Interviewer: A lone glutamine sits among the hydrophobic side chains at this site on the head-tail adaptor protein from the Terrabacteria group.

The target sequence is: MFPSSPNIRLTLLKITLVKDEIGNQGYGFISKKEVIGISKSVTSKEYYESKKNEYKVDMALKVQSFLYDGSKYAIIDDLIYQIERTYLQGQFLELYLMEIKMKVSDIHGYIE

Our 76-residue minibinder starts as: SIPEIVRKLIKLYPGLEVVEVTQEGNVVMVAFKDEDGEPKQLFFNVDEDNHVDVVANGLDVDKDEVIEIIEEVLNQ

What surrounds that glutamine?

Designer: It is target Q64, flanked by I36, I38, F66, L67 and F92, and the binder lays four strands across this patch. Every structure and binding outcome here is a computational estimate, with nothing measured. Each mutant is compared with the reference, the best design so far.

Interviewer: Take the swap D53→Y. Binder D53, on strand 4, hydrogen-bonds to target S5.

Designer: The mutant is predicted to bind worse, and its placement is uncertain. A bulky ring may fit poorly beside that loop, but there are no reliable contacts to confirm it.

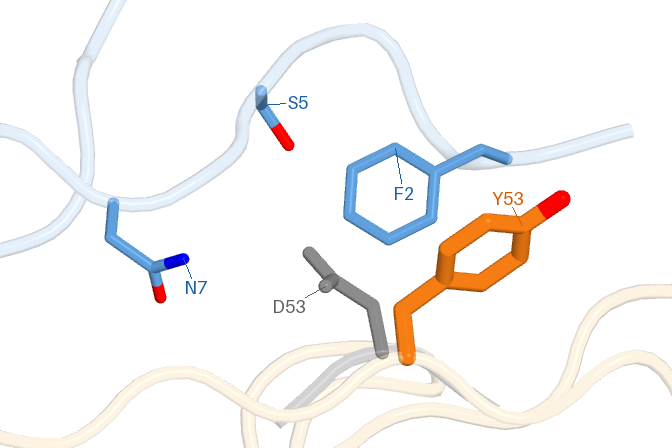
D53→Y, with the old side chain in gray, the new one in orange, and target F2, S5 and N7 in blue. Throughout, dashed lines are the polar contacts of just the one model drawn; the text goes by what most predictions agree on, which may be fewer bonds.

Interviewer: On strand 1, binder E24 forms a salt bridge with target K62 and touches F92. What about E24→K?

Designer: Predicted binding is weaker, with no dependable pose. The swap would put two positive charges together, probably turning attraction into repulsion.

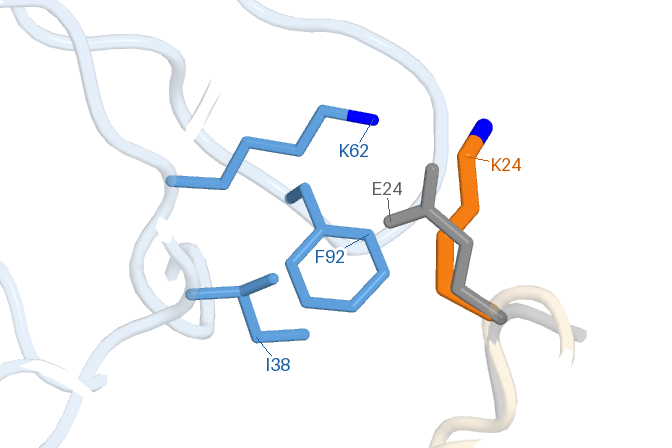
E24→K laid onto the reference pose, beside target I38, K62 and F92.

Interviewer: And Q41→L, on strand 3? Binder Q41 hydrogen-bonds to target Q64 and the I36 backbone while resting against I36 and L67.

Designer: The calculation disfavors it and finds no clear placement. Leucine could suit the hydrophobic neighbors, but its side chain cannot make either hydrogen bond, which is the likely cost.

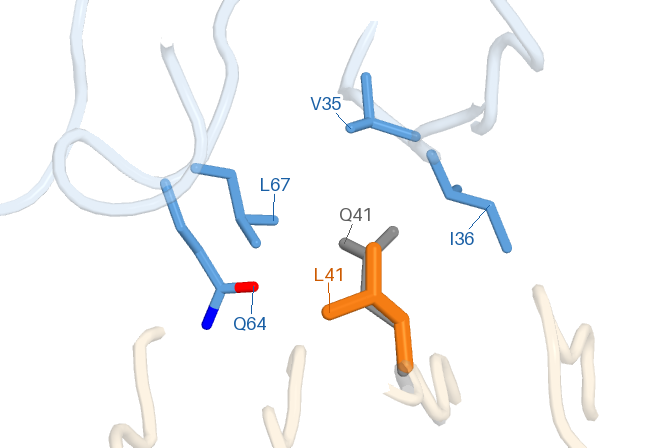
Q41→L laid onto the reference pose, near target V35, I36, Q64 and L67.

Interviewer: Binder M29, on strand 2, lies against target I36, I38, Q64 and F92, and its backbone hydrogen-bonds to Q64. How does M29→F fare?

Designer: Predicted binding is about the same, so methionine stays. The ring keeps those four neighbors and adds target G37, but the hydrogen bond goes, as does some packing elsewhere. Gains and losses may cancel.

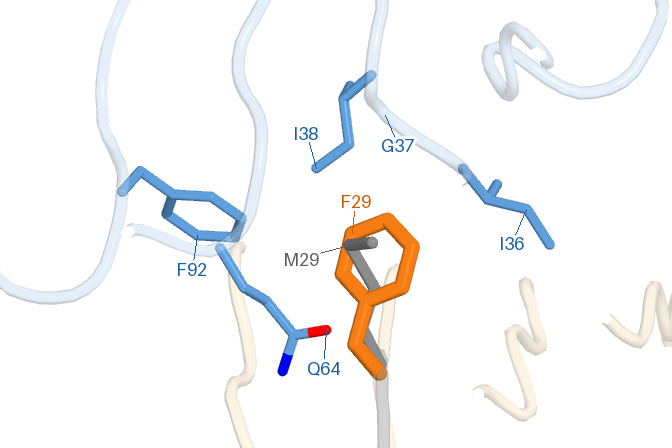
M29→F among target I36, G37, I38, Q64 and F92.

Interviewer: What about E20→Q on strand 1? Binder E20 touches target F66 and Q91, hydrogen-bonding to the latter.

Designer: The modelled interface improves, and this becomes the reference. Q20 still touches F66 and hydrogen-bonds to the target backbone at S65, F66 and Q91, plus the S65 side chain. An amide can donate hydrogen bonds as well as accept them, which probably suits that backbone. Elsewhere, binder A31 loses target F66, and binder D53 loses S5.

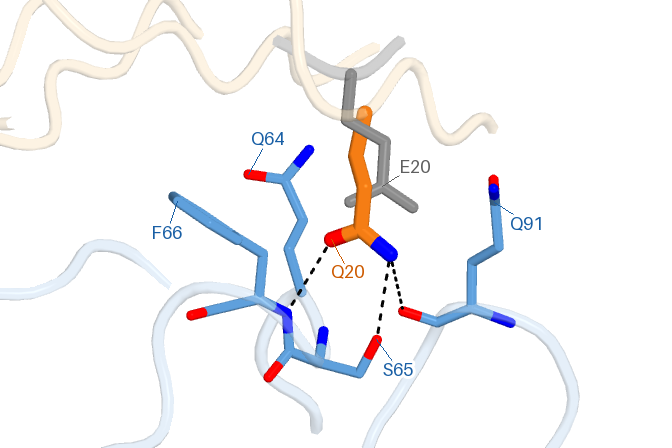
E20→Q beside target Q64, S65, F66 and Q91.

Interviewer: Binder A56, on strand 4, hydrogen-bonds through its backbone to target R9. What does A56→L do?

Designer: The prediction hardly moves, and alanine stays. Leucine makes the same backbone bond, and its larger side chain apparently finds nothing to hold.

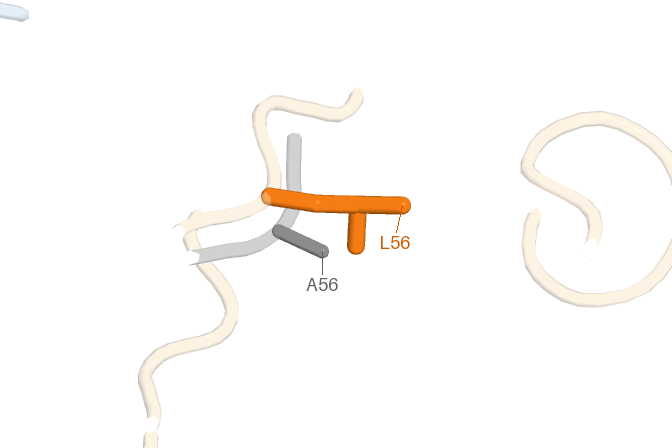
A56→L, with no target residue near enough to draw.

Interviewer: Consider Q20→N, where binder Q20 has those bonds to target S65, F66 and Q91.

Designer: This mutant is predicted to bind worse and has no trustworthy pose. Asparagine keeps the amide but is one carbon shorter, so reach seems to matter too.

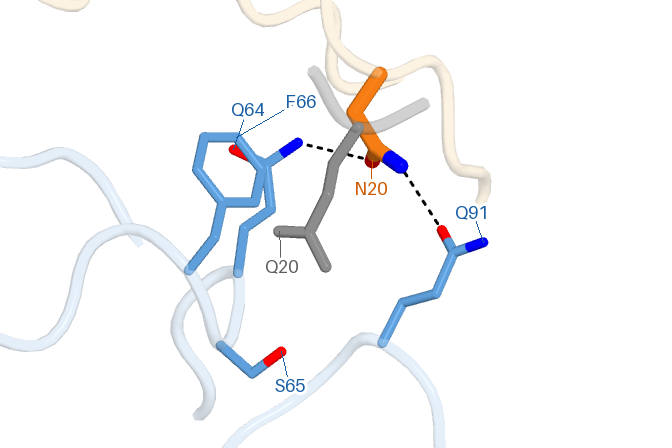
Q20→N near target Q64, S65, F66 and Q91.

Interviewer: And Q41→D, at the binder glutamine linking target Q64 and the I36 backbone?

Designer: Predicted binding is far weaker, and the binder's position is unresolved. Aspartate is shorter, cannot donate as the amide does, and would bring charge close to hydrophobic side chains. Any of these could contribute.

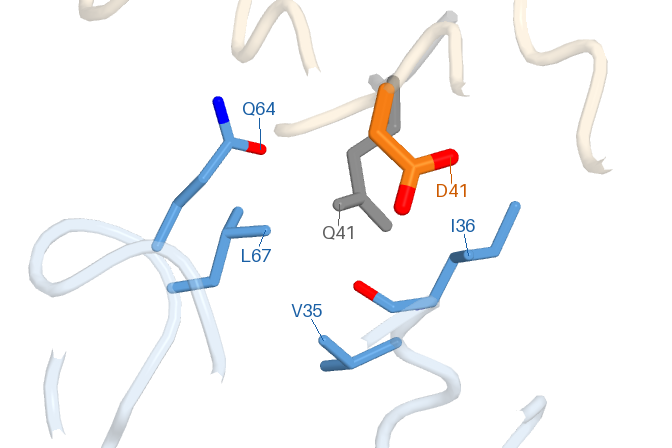
Q41→D laid onto the reference pose, with target V35, I36, Q64 and L67.

Interviewer: Binder V21, on strand 1, only grazes target Q91. What happens with V21→T?

Designer: The modelled interface is about as good as before, so valine remains. Threonine just brushes target Q64 and Q91, and its hydroxyl seems to gain no partner there.

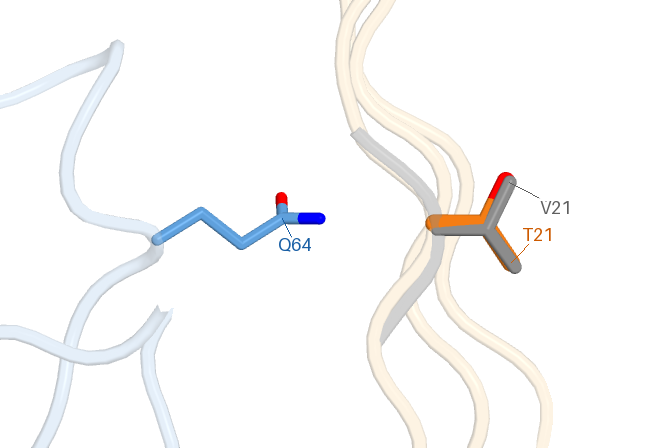
V21→T beside target Q64.

Interviewer: On strand 4, binder N57 hydrogen-bonds to the target's E34 backbone and touches I36. What about N57→L?

Designer: It is favored by the calculation and joins Q20 in the reference. Leucine lies along target E34, V35 and I36. That broader packing plausibly outweighs losing both the E34 bond and the one from binder A56 to target R9.

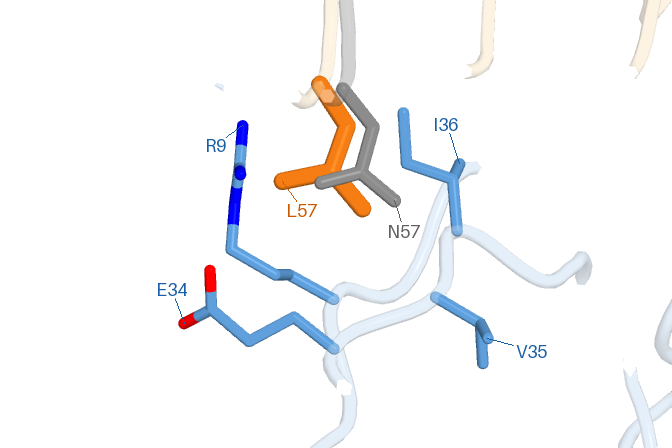
N57→L with target R9, E34, V35 and I36.

Interviewer: Now E24→M together with D53→E. Binder E24 pairs with target K62, while D53 currently has no steady partner.

Designer: The modelled interface deteriorates. M24 touches target I38, K62 and F92 without the salt bridge, while E53 reaches target F2 and bonds to S5. Binder Q20, T22 and M29 each lose some packing. I suspect the missing charge pair, though the two swaps are not separated here.

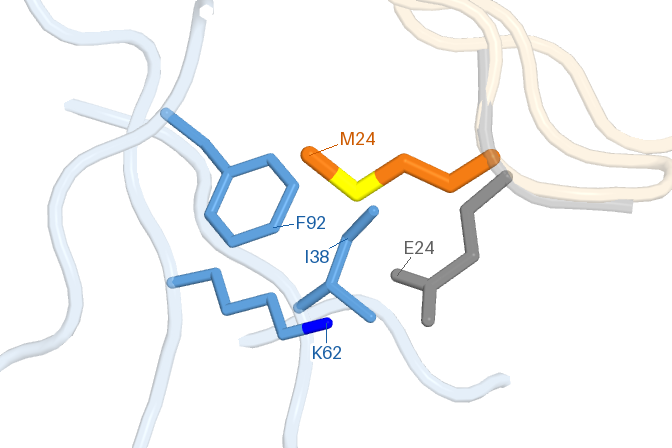
E24→M beside target I38, K62 and F92.

Interviewer: What about Q41→S with D53→I? That changes the binder glutamine bonded to target I36 and Q64, plus the unengaged aspartate.

Designer: The pair is predicted to bind far worse, with no settled pose. Serine is probably too short to span the glutamine's partners. That fits the other swaps at 41, although isoleucine may share the blame.

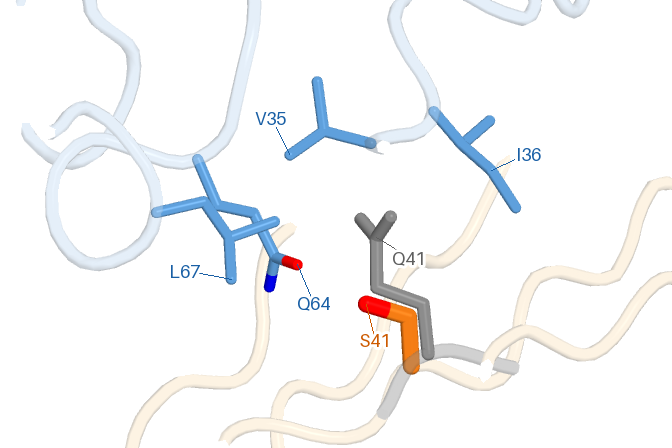
Q41→S near target V35, I36, Q64 and L67.

Interviewer: And M29→T, where the binder's methionine meets target I36, I38, Q64 and F92?

Designer: The calculation strongly disfavors it and cannot place the binder reliably. Since phenylalanine is tolerated, threonine is likely too small and polar to cover this hydrophobic patch.

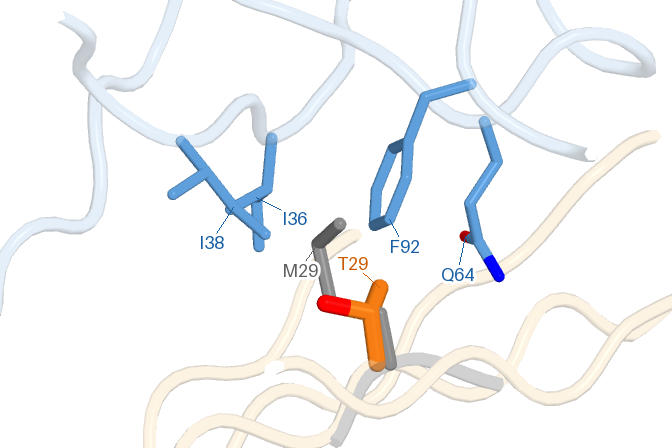
M29→T among target I36, I38, Q64 and F92.

Interviewer: Take Q20→K with V54→M. Binder Q20 bonds to target Q64, S65, F66 and Q91, while V54, on strand 4, has no consistent contact.

Designer: Predicted binding is much weaker. Lysine still touches F66 and Q91 but makes none of the hydrogen bonds, and M54 finds no steady partner. Losing that network is the likelier cause, though neither swap appears alone.

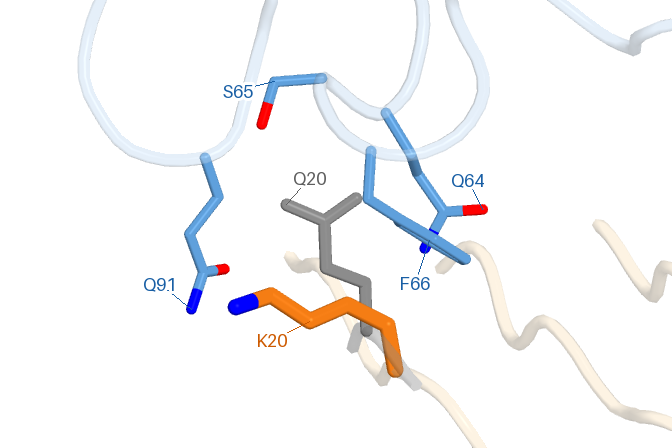
Q20→K beside target Q64, S65, F66 and Q91.

Interviewer: Binder T22, on strand 1, hydrogen-bonds to target Q64 and sits against Q64, Q91 and F92. How about T22→A?

Designer: It is predicted to bind better, so A22 enters the reference. Alanine keeps all three neighbors without the hydrogen bond. Binder M29 shifts from target I38 to G37, binder F43 picks up I38, and binder A56 regains its bond to R9. Perhaps the smaller side chain lets the sheet settle more comfortably.

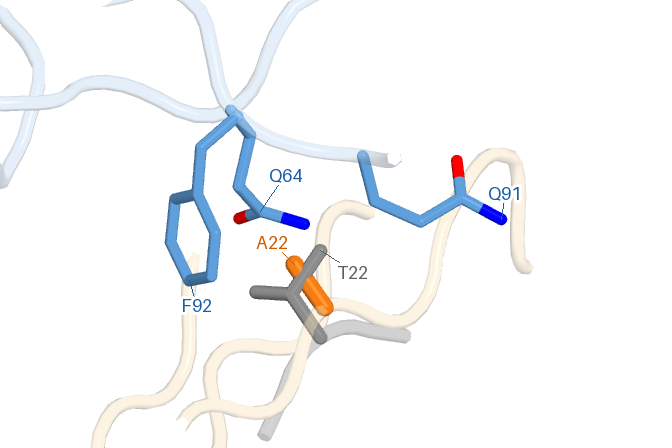
T22→A with target Q64, Q91 and F92.

Interviewer: With the backbone of binder A56 bonded to target R9 again, what does A56→I do?

Designer: Predicted binding is essentially unchanged, and the swap is not kept. Isoleucine only skims target R9 and I36 and lacks the bond, suggesting that bond is dispensable.

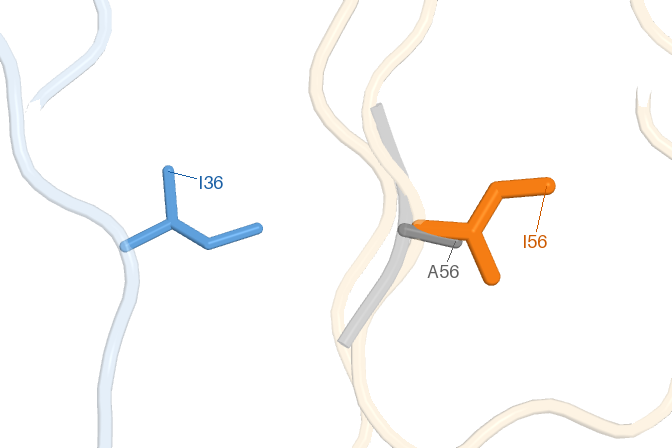
A56→I beside target I36.

Interviewer: Consider E24→D with M29→L. Binder E24 pairs with target K62 and touches F92, while M29 contacts target I36, G37, Q64 and F92.

Designer: Predicted binding is stronger, and both swaps carry forward. D24 retains the salt bridge and F92. L29 touches I36, I38 and Q64, keeping the backbone bond to Q64, and binder V27 takes over from F43 against I38. Shorter side chains with similar chemistry may fit more snugly, but neither swap can be credited alone.

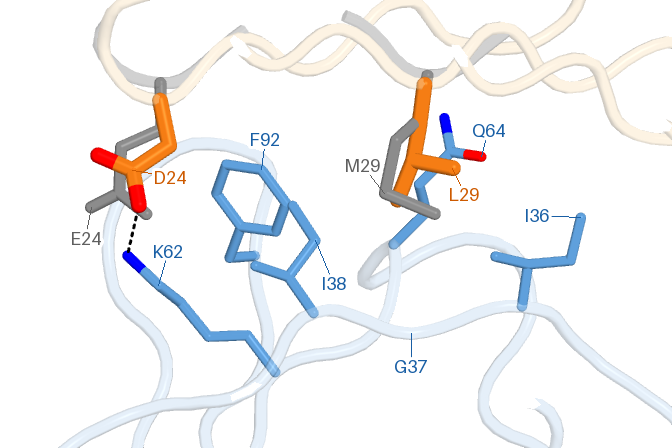
M29→L and E24→D with target I36, G37, I38, K62, Q64 and F92.

Interviewer: Binder N45, on strand 3, is just within reach of target P6. What about N45→Q?

Designer: The calculation has no real preference, so asparagine stays. Glutamine rests on P6 and binder D47 reaches target F2, but binder D53 loses the S5 bond it has regained. It looks like an even trade.

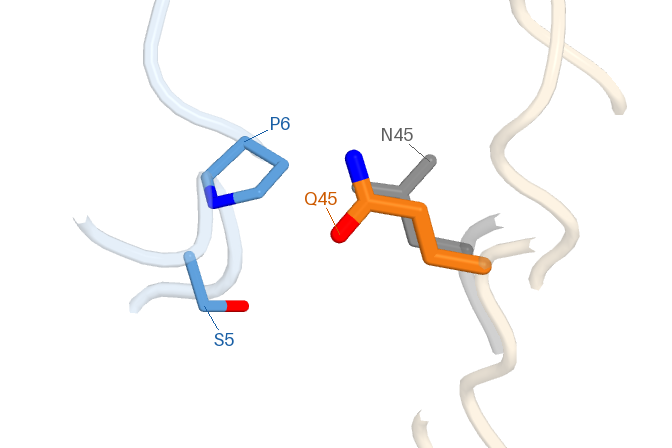
N45→Q near target S5 and P6.

Interviewer: And D53→E by itself, with binder D53 bonded to target S5?

Designer: The modelled interface holds level, and aspartate remains. Glutamate bonds to target S5 and N7 and touches F2. The contacts don't explain why these additions bring no gain.

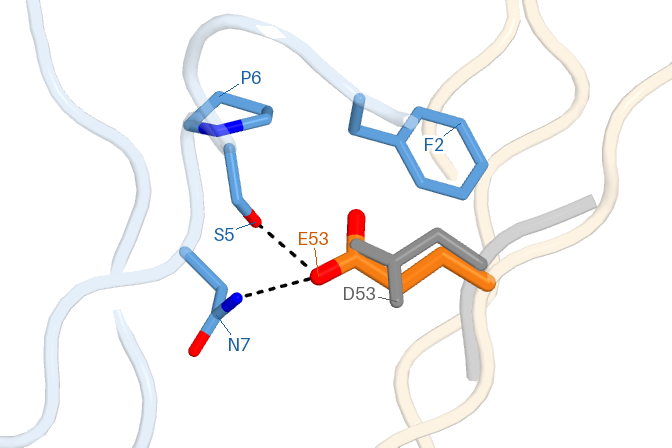
D53→E with target F2, S5, P6 and N7.

Interviewer: Which design comes out best overall?

Designer: The one carrying E20→Q, T22→A, E24→D, M29→L and N57→L. It is predicted to bind far better than the start, with a confidently modelled interface.

Its sequence is: SIPEIVRKLIKLYPGLEVVQVAQDGNVVLVAFKDEDGEPKQLFFNVDEDNHVDVVALGLDVDKDEVIEIIEEVLNQ

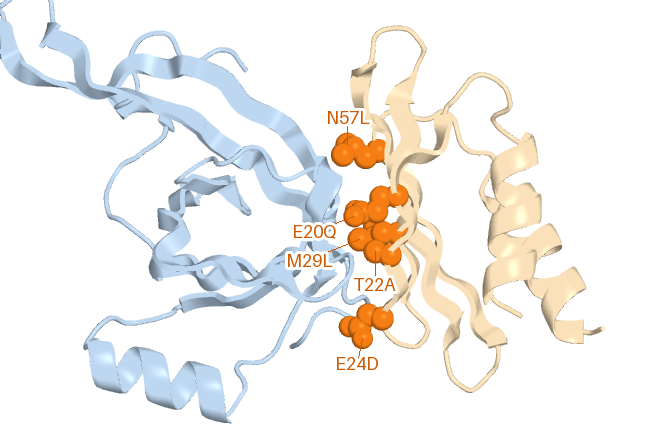
The whole final complex, with the target in pale blue, the binder in pale orange, and side chains that differ from the start as orange spheres.

Interviewer: So what does this target want from a binder?

Designer: The predictions favor two glutamines that reach the target's backbone: binder Q20 at S65 and F66, and binder Q41 at I36, where it also bonds to the side chain of target Q64. They favor a sizeable hydrophobic residue at binder position 29, against target I36 and I38, and leucine at 57 along target E34 to I36. A small alanine suits binder position 22, and an acid at 24 pairs with target K62.

The swaps at binder positions 21, 45 and 56 offer no predicted gain, nor does a longer acid at 53. The calculation argues against shortening either glutamine or replacing its amide, and against lysine at 24, a small polar residue at 29 or tyrosine at 53.